# Substitutions in an 80-residue minibinder against the head-tail adaptor protein from Thermorudis

Target, head-tail adaptor protein: MQLARLRPIELQRRVALERGSPYEPPETWVTERMLWADVIPLSVSGRAAYQQVAHSQATHVVRLRGRHAISLGQHRFRWRGQILAPVEPAVDPDGTGRWTTVTVELQGDS

Starting minibinder: EEEEEEEEEEIERLFEEMEELYRELLRLEARRDGFDPEEDEEQAREFLRELRGRPSAEIKENLRELIDELRDELEEVRRQ

The predicted pose of the binder on its target:
Amino acid sequence: MQLARLRPIELQRRVALERGSPYEPPETWVTERMLWADVIPLSVSGRAAYQQVAHSQATHVVRLRGRHAISLGQHRFRWRGQILAPVEPAVDPDGTGRWTTVTVELQGDS
Amino acid sequence: EEEEEEEEEEIERLFEEMEELYRELLRLEARRDGFDPEEDEEQAREFLRELRGRPSAEIKENLRELIDELRDELEEVRRQ
């Protein structure tokens, strides 16, 4: 099996601020932890196929070692100054708990 | 007290060990694959700087996990 090329990635969690305006509800993202990850871009055909089935855009897969509790809408990644937002729940691809994969959409800088 | 100072010293050793392990891993991978690791090293230093700014109690277990993963990866790379 090919070894993953580990790179630092930030796992962030959404935190709702207690005070906000009625026009812009306050929320912020805080770093929950640093992880080593492989960030794998999807091919053009893979992106098109995913969009037809899931009705959302996926651009990458994030592969992590071990088990990770990653909640759709409550977590995101920051990688190389960019935001990767999960578009489906995290998956244990071989059922052993050794890996976690998360399909994500690149959303830009934060 | 004195135990808190020892814990902070332990955290600093963990950061130093992680940085050393990651640099070695990048060096070996760069030699194997023929890339320049400079940007990856800079990115790692930036993340370490952000983590150093967090309370020690929140990051200690995360650091140990990161170090363990790097040690495992280094052993696998060295076998190649």

Every structure and every verdict below is computed, taken from a model's own judgement of the interface, and none of it is measured.

## Trial 1: Q80L

Does the Q80L variant represent an improvement in binding to the target? Gln80 is the binder's last residue, in a loop after helix 3. In the working design, here the starting one, it only grazes the target's Leu3.

Result: No; predicted binding is neither better nor worse. Leu80 now rests against the target's Leu3. Two nonpolar side chains suit each other, but one more contact at the chain's end is probably too small to matter. The working design keeps Gln80.

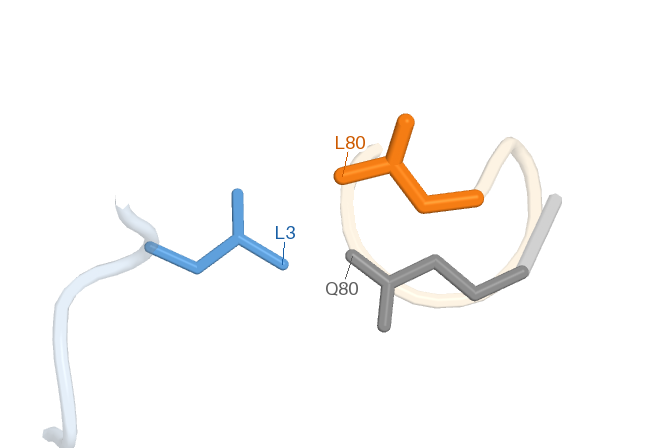
Close-up of Q80L with the target's Leu3; the old side chain is gray, the new one orange and the target blue. The close-ups each come from a single predicted structure, whose polar contacts are dashed; some don't hold up in repeat predictions, and the text doesn't count them.

## Trial 2: D36N

Good or bad for binding: D36N? Asp36 sits in the loop between helices 1 and 2 of the binder and has no steady contact with the target.

Result: Good, according to the prediction, which puts the variant plainly ahead. Asn36 has no steady target contact either, so the contacts do not explain the gain. The substitution removes a negative charge, but how that helps is unclear. Asn36 is carried forward into the working design.

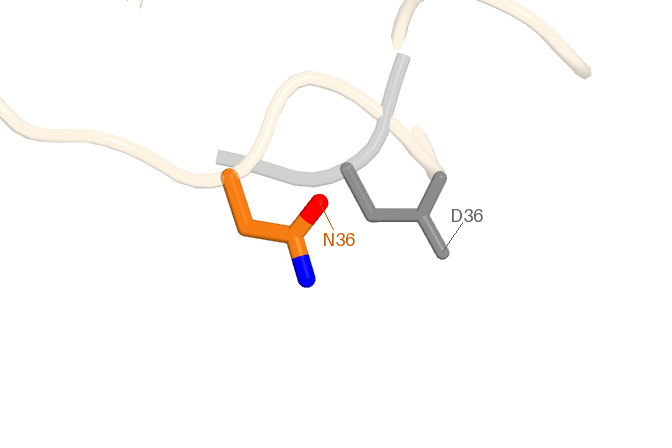
Close-up of D36N, where no target residue is close enough to be drawn.

## Trial 3: D40R and Q43N

Is binding impaired by D40R and Q43N together? Both positions are on the binder's helix 2. Asp40 packs against the target's Arg7 and forms a salt bridge with it. Gln43 packs against the target's Arg80 and hydrogen-bonds to it.

Result: Yes, impaired, and by a large margin in the prediction. The model finds no placement it trusts, so no new contacts can be read. A likely factor is that Arg40 brings positive charge towards the target's Arg7, where a negative one had been, but the trial does not separate the two substitutions. The working design stays as it was.

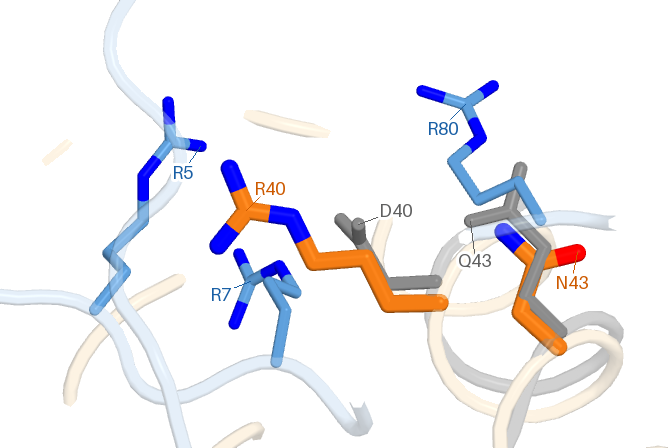
Close-up of D40R and Q43N, the variant laid onto the earlier design's pose, with the target's Arg5, Arg7 and Arg80.

## Trial 4: Q43E

Compare the Q43E variant with the working design: which is predicted to bind the target more tightly? Gln43, on helix 2, packs against the target's Arg80 and hydrogen-bonds to it.

Result: Neither; the model rates them as equivalent. Glu43 forms salt bridges with the target's Arg7 and Arg80, as its negative charge would allow. Meanwhile the binder's Glu29 loses its own salt bridge with Arg7, and this exchange may be why nothing is gained overall. Gln43 stays in the working design.

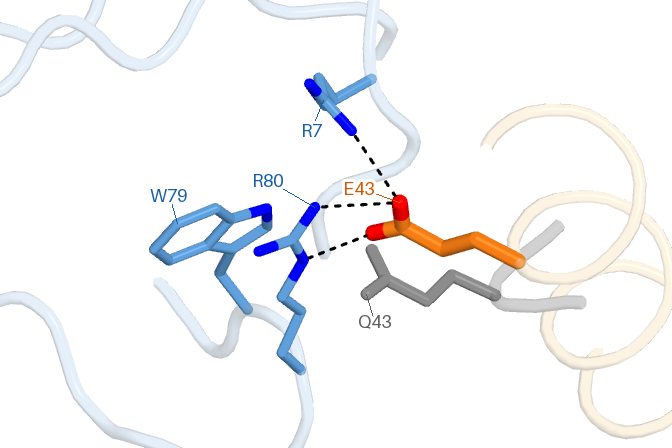
Close-up of Q43E with the target's Arg7, Trp79 and Arg80.

## Trial 5: E73M

Is there cause to worry that E73M might wreck binding? Glu73, on the binder's helix 3, packs against the target's Leu6 and forms a salt bridge with its Arg65.

Result: No, the substitution is predicted to enhance binding plainly. Met73 packs against the target's Leu3, Leu6 and Trp36. The pose shifts, and the binder's Tyr22 trades a hydrogen bond to the backbone of Leu6 for one to the backbone of Ala4, while also packing on Ala4 and hydrogen-bonding to Arg7. Glu29 loses its salt bridge with Arg7, and Phe35 its packing on Arg5. A nonpolar side chain probably suits this greasy patch better than a charged one. Met73 joins the working design.

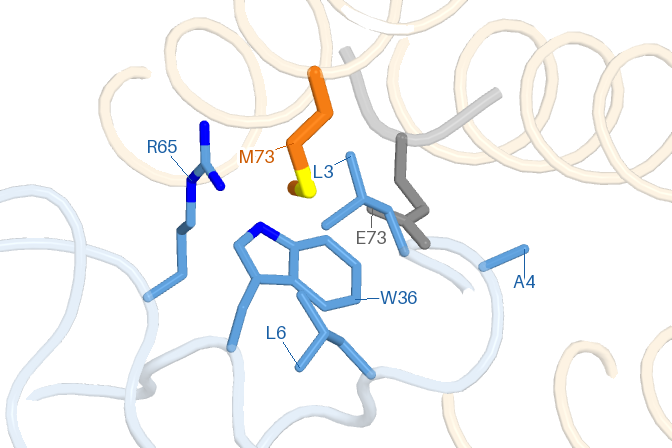
Close-up of E73M with the target's Leu3, Ala4, Leu6, Trp36 and Arg65.

## Trial 6: E29Y

Does the E29Y variant represent an improvement in binding to the target? Glu29, on helix 1, now packs against the target's Gln2 and Leu3, and its side chain hydrogen-bonds to the backbone of Leu3 and Ala4.

Result: No, a large regression in the prediction. The binder adopts a different pose, in which Tyr29 packs against the target's Glu10 and Met34 and hydrogen-bonds to Glu10. The bulkier aromatic ring may not fit where Glu29 sat. The working design keeps Glu29.

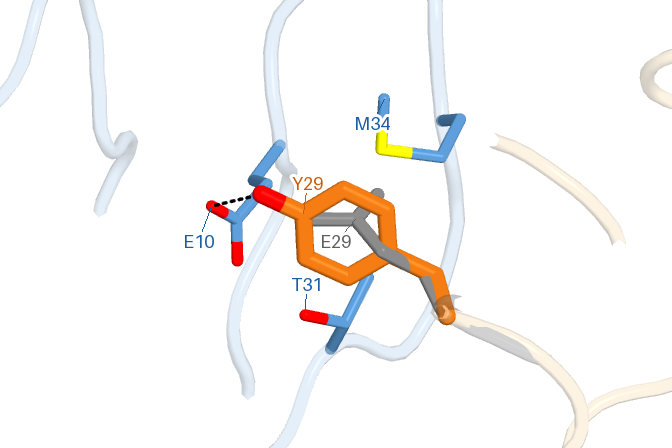
Close-up of E29Y, the old binder laid onto the new pose, with the target's Glu10, Thr31 and Met34.

## Trial 7: V77A

Good or bad for binding: V77A? Val77 lies near the end of helix 3 and makes only slight contact with the target's Leu3.

Result: Bad, with binding predicted to be plainly worse. Ala77 has no steady target contact. Elsewhere, Tyr22 gains a hydrogen bond to the backbone of the target's Leu6, and Gln43 loses its packing on Arg7. The smaller side chain offers less nonpolar surface, which may contribute, though so slight a contact hardly accounts for the drop by itself. Val77 stays.

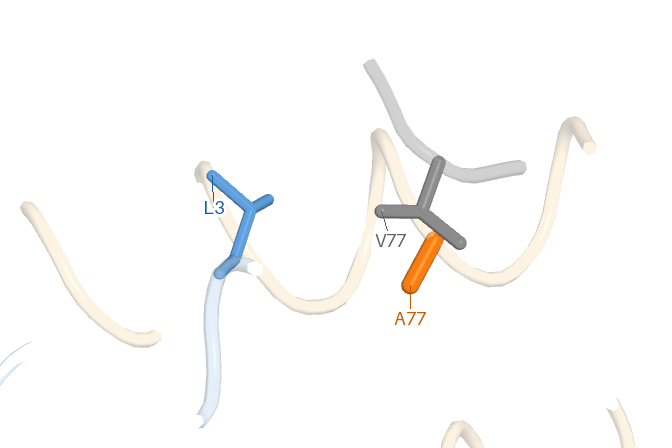
Close-up of V77A with the target's Leu3.

## Trial 8: D33S and E65K

Is binding impaired by D33S and E65K together? On helix 1, Asp33 hydrogen-bonds to the target's Gln2. On helix 3, Glu65 forms a salt bridge with the target's Arg33.

Result: No, predicted binding is preserved. Ser33 has no steady target contact, and Lys65 just reaches Arg33, a residue of like charge. The pose shifts: Tyr22 gives up its Ala4 contacts and its hydrogen bond to Arg7, Tyr22 and Leu25 pack on Leu6, and Phe35 packs on Arg5. These new contacts may offset the lost ones. With no gain, the working design is unchanged.

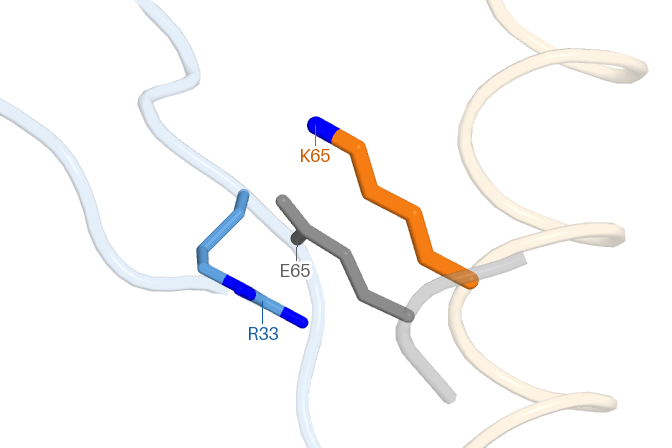
Close-up of E65K with the target's Arg33.

## Trial 9: E29Q and F47A

Compare the variant carrying E29Q and F47A with the working design: which is predicted to bind the target more tightly? Glu29 packs against the target's Gln2 and Leu3, and its side chain hydrogen-bonds to the backbone of Leu3 and Ala4. Phe47, on helix 2, packs against the target's Arg7, Pro8 and Trp36.

Result: Neither; they look equivalent to the model. Gln29 hydrogen-bonds to the backbone of the target's Leu3 and Leu6 and packs on Ala4, while Ala47 makes only light contact with Pro8 and Met34. The pose shifts, moving Tyr22 from Ala4 and Arg7 to Leu6, where Leu25 also packs. Gln29 is still polar enough to bond to backbone, which may help the variant hold level. Neither substitution is kept.

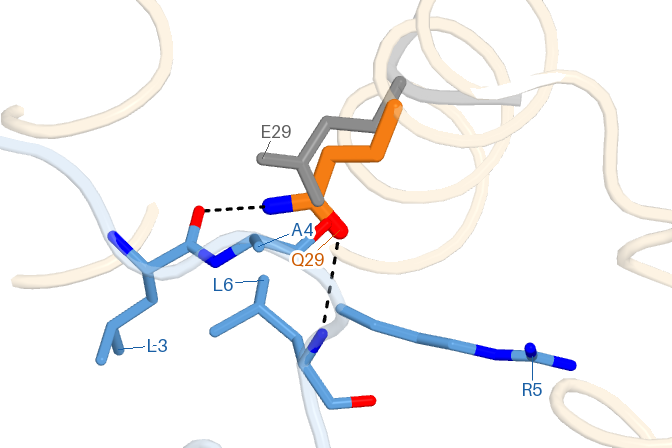
Close-up of E29Q, the old binder laid onto the new pose, with the target's Leu3, Ala4, Arg5 and Leu6.

## Trial 10: E29R and L66M

Should one fear that E29R and L66M together spoil binding? Glu29 has the contacts with Gln2, Leu3 and Ala4 described in the previous trial. Leu66, on helix 3, packs against the target's Met34, Leu35 and Trp36, and its backbone hydrogen-bonds to Trp36.

Result: Yes, binding is predicted to worsen plainly. Arg29 hydrogen-bonds to the target's Gln2 and to the backbone of Leu3, and Met66 keeps every contact Leu66 had. The pose shifts, and Tyr22 swaps Ala4 and Arg7 for the backbone of Leu6. Phe35 packs on Arg5 and Gln43 on Arg80. Positive charge at position 29 may sit poorly near the target's arginines, but the blame cannot be assigned to one substitution. The working design stands.

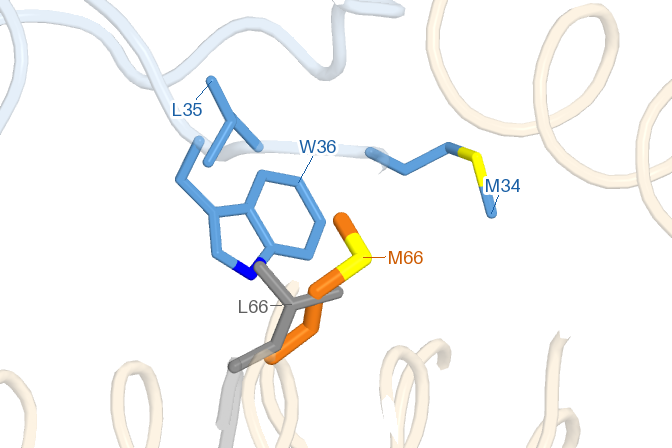
Close-up of L66M with the target's Met34, Leu35 and Trp36.

## Trial 11: L25F and R32V

Does the variant with L25F and R32V represent an improvement in binding to the target? Both residues are on helix 1. Leu25 packs against the target's Leu3 and Ala4, and Arg32 touches Gln2 only lightly.

Result: No, a large regression is predicted. Phe25 packs on the target's Leu6 instead, and Val32 has no steady contact. In the shifted pose, Tyr22 loses Ala4 and Arg7, Glu39 packs on Arg80 and forms a salt bridge with it, and Asp40 packs on Pro8. Phenylalanine's extra bulk may be what displaces position 25, though R32V could contribute. Neither is adopted.

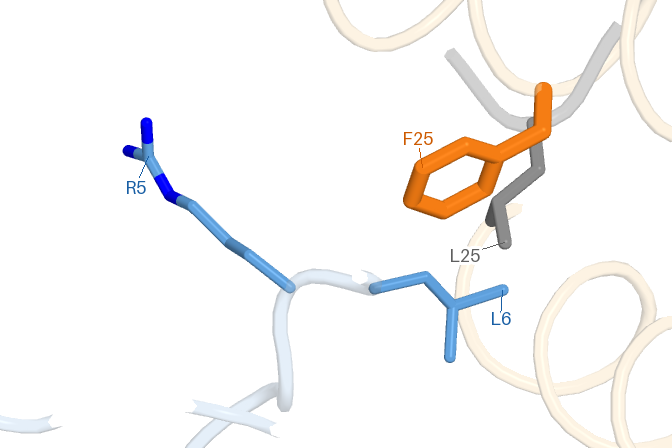
Close-up of L25F, the old binder laid onto the new pose, with the target's Arg5 and Leu6.

## Trial 12: L66F

Good or bad for binding: L66F? Leu66 packs against the target's Met34, Leu35 and Trp36, and its backbone hydrogen-bonds to Trp36.

Result: Bad, and the predicted loss is large. The model offers no dependable pose, so what Phe66 touches cannot be said. The larger aromatic side chain may be too big for a spot that leucine fills. Leu66 remains.

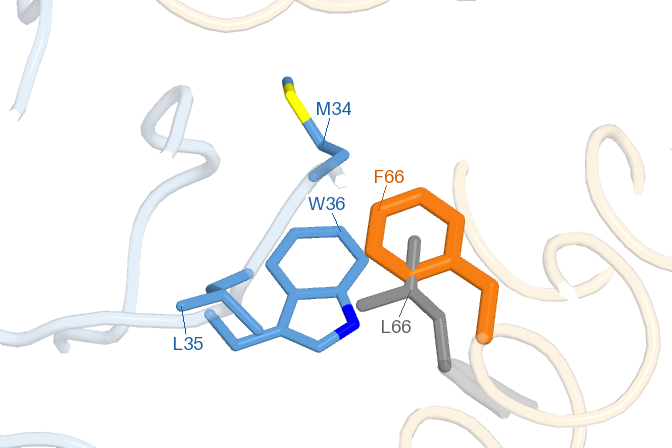
Close-up of L66F with the target's Met34, Leu35 and Trp36.

## Trial 13: N62F

Is binding impaired by N62F? Asn62, on helix 3, packs against the target's Arg33 and Met34, and its side chain hydrogen-bonds to the backbone of Met34.

Result: Yes, heavily impaired in the prediction. Again no trustworthy pose emerges. Phenylalanine's side chain cannot form the hydrogen bond that asparagine's does, which is a probable part of the loss. Asn62 is retained.

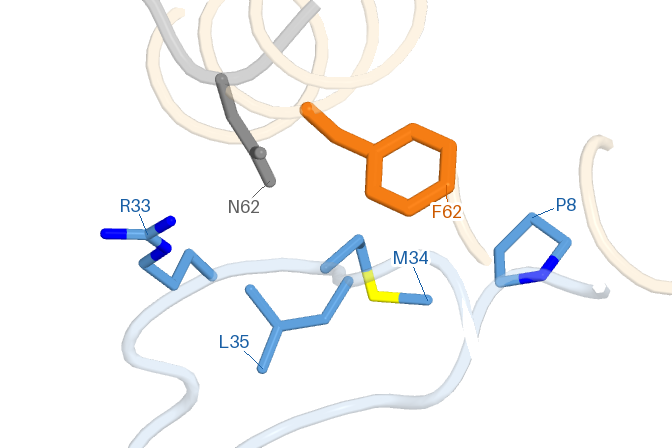
Close-up of N62F, the variant laid onto the earlier design's pose, with the target's Pro8, Arg33, Met34 and Leu35.

## Trial 14: L51Y

Compare the L51Y variant with the working design: which is predicted to bind the target more tightly? Leu51, on helix 2, packs against the target's Pro8 and Met34.

Result: The working design does, by a plain margin. Tyr51 packs on the target's Thr31 and Met34, no longer on Pro8. The pose shifts: Tyr22 and Leu25 lose contact with Ala4, Tyr22 hydrogen-bonds to the backbone of Leu6, Phe35 packs on Arg5 and Ala44 on Pro8. Tyrosine's added size and polarity may suit this nonpolar spot less well. Leu51 stays.

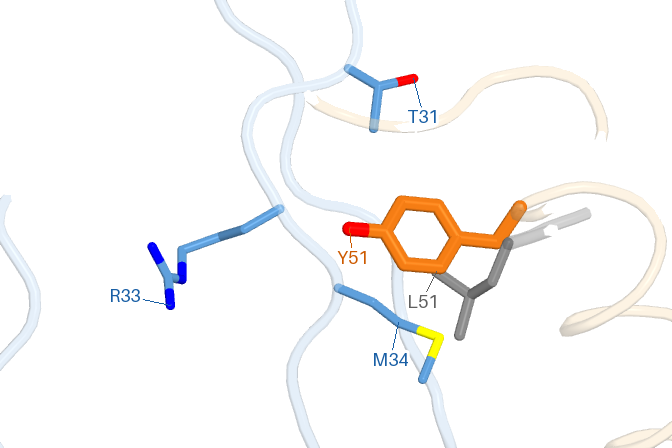
Close-up of L51Y, the old binder laid onto the new pose, with the target's Thr31, Arg33 and Met34.

## Trial 15: D40S and Q43E

Might D40S and Q43E together wreck binding? On helix 2, Asp40 forms a salt bridge with the target's Arg7. Gln43 now packs on that same arginine and hydrogen-bonds to it.

Result: No, the pair is predicted to enhance binding plainly. Ser40 hydrogen-bonds to Arg7, while Glu43 packs on it and takes over the salt bridge. The binder's Arg79 also comes near the target's Arg98, a like charge. Position 43 may simply be the better place for the negative charge. Q43E alone made no difference in an earlier working design, so the credit belongs to the pair. Both are carried forward.

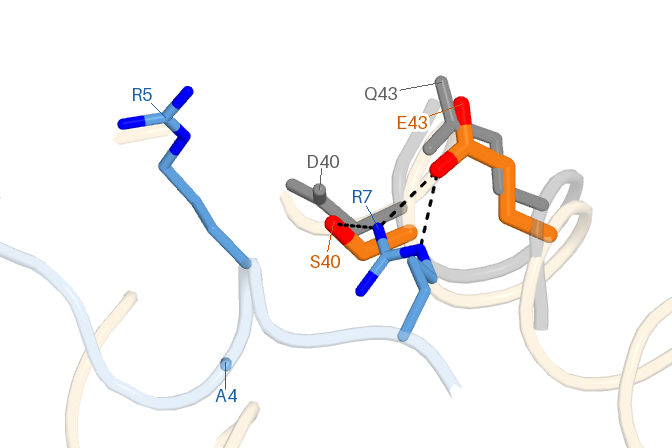
Close-up of D40S and Q43E with the target's Ala4, Arg5 and Arg7.

## Trial 16: R54Y and M73W

Does the variant with R54Y and M73W represent an improvement in binding to the target? Arg54, in the loop between helices 2 and 3, packs on the target's Glu10 and Met34 and forms a salt bridge with Glu10. Met73 packs on the target's Leu3, Leu6, Trp36 and Arg65.

Result: No, the prediction is a large regression. Tyr54 packs only on Met34, and Trp73 keeps Leu3, Leu6 and Arg65 but not Trp36, on which Tyr22 now packs. Ser40 loses its hydrogen bond to Arg7. Uncharged tyrosine cannot replace the salt bridge with Glu10, a likely cost, but the share owed to M73W is unknown. The working design is unchanged.

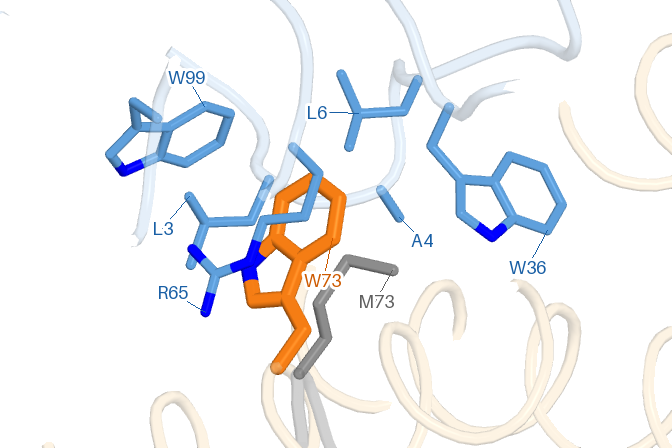
Close-up of M73W with the target's Leu3, Ala4, Leu6, Trp36, Arg65 and Trp99.

## Trial 17: E43S

Good or bad for binding: E43S? Glu43 packs on the target's Arg7 and forms a salt bridge with it.

Result: Bad; binding is predicted to be plainly worse. Ser43 still packs on Arg7, but without a charge it cannot form the salt bridge, which probably matters here. Tyr22 also leaves Ala4 and Arg7 for Trp36 and the backbone of Leu6, while Glu29 packs on Ala4. Glu43 stays.

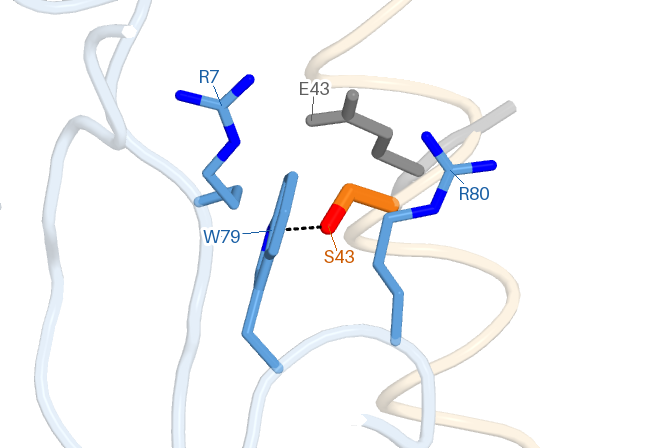
Close-up of E43S, the old binder laid onto the new pose, with the target's Arg7, Trp79 and Arg80.

## Trial 18: Y22V and L66E

Is binding impaired by Y22V and L66E together? Tyr22, on helix 1, packs on the target's Ala4 and hydrogen-bonds to its backbone and to Arg7. Leu66 packs on Met34, Leu35 and Trp36, and its backbone hydrogen-bonds to Trp36.

Result: Yes, and the predicted impairment is large. Val22 packs on Trp36, and Glu66 forms a salt bridge with Arg33 but packs only on Met34. In the shifted pose, Leu25 and Leu26 lose Ala4, and Leu25 moves from Leu3 to Leu6. Met18 packs on Met34 and Glu43 on Pro8. Valine cannot make tyrosine's hydrogen bonds, and a charge suits a nonpolar patch poorly; either could be responsible. Both original residues stay.

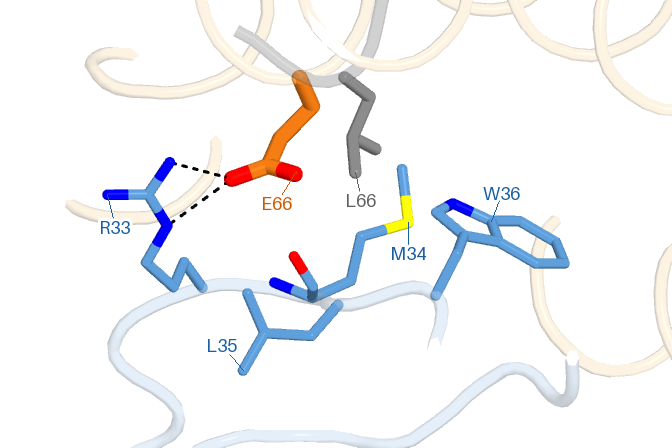
Close-up of L66E with the target's Arg33, Met34, Leu35 and Trp36.

## Trial 19: E43V and L51F

Compare the variant carrying E43V and L51F with the working design: which is predicted to bind the target more tightly? Glu43 packs on the target's Arg7 and forms a salt bridge with it, and Leu51 packs on Met34.

Result: The working design, by a plain margin. Val43 still packs on Arg7, and Phe51 on Met34. Tyr22 and Leu25 lose their packing on Ala4, Asp33 loses its hydrogen bond to Gln2, and Tyr22 reaches Trp36 and the backbone of Leu6. Valine cannot form the salt bridge, a probable cost, though L51F may add to it. Neither is adopted.

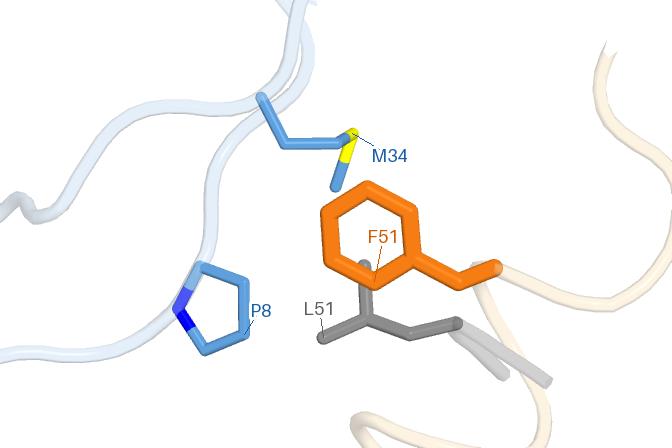
Close-up of L51F with the target's Pro8 and Met34.

## The final design

The best design carries D36N, E73M, D40S and Q43E, and is predicted to bind far better than the starting one.

Final minibinder: EEEEEEEEEEIERLFEEMEELYRELLRLEARRDGFNPEESEEEAREFLRELRGRPSAEIKENLRELIDELRDMLEEVRRQ

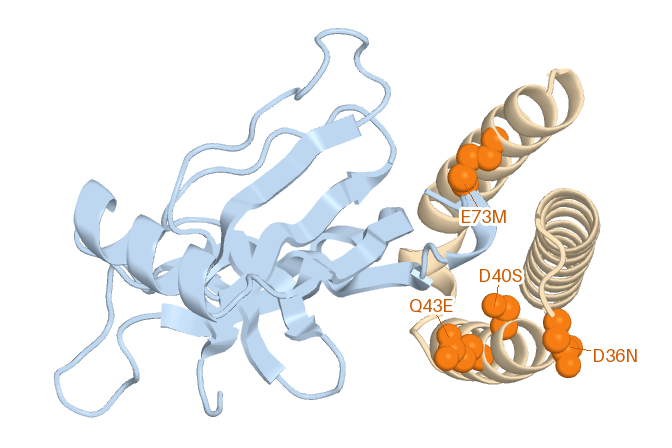
The whole final complex, with the target pale blue, the binder pale orange and the side chains that differ from the start shown as orange spheres.

## What this target wants from a binder

The predictions favor nonpolar side chains against the target's Leu3, Leu6, Met34 and Trp36. Methionine at position 73 serves better than glutamate, and leucine suits positions 51 and 66. Size matters too: phenylalanine at 66 and tyrosine at 51 both do worse alone. Val77 is also worth keeping over alanine.

Around the target's Arg7, they favor a negative charge at position 43 once serine is at 40; serine at 43 does worse, as does valine when paired with L51F. Arginine at 40 is best avoided, though it was tried only alongside Q43N.

Polar side chains that reach the target's backbone also matter. Asn62 should not become phenylalanine, and Glu29 should not become tyrosine, while glutamine at 29 is tolerated alongside F47A. Tyr22 and Arg54 look useful from their contacts, but each was replaced only together with another residue, so their own worth remains uncertain. So does the reason Asn36 helps.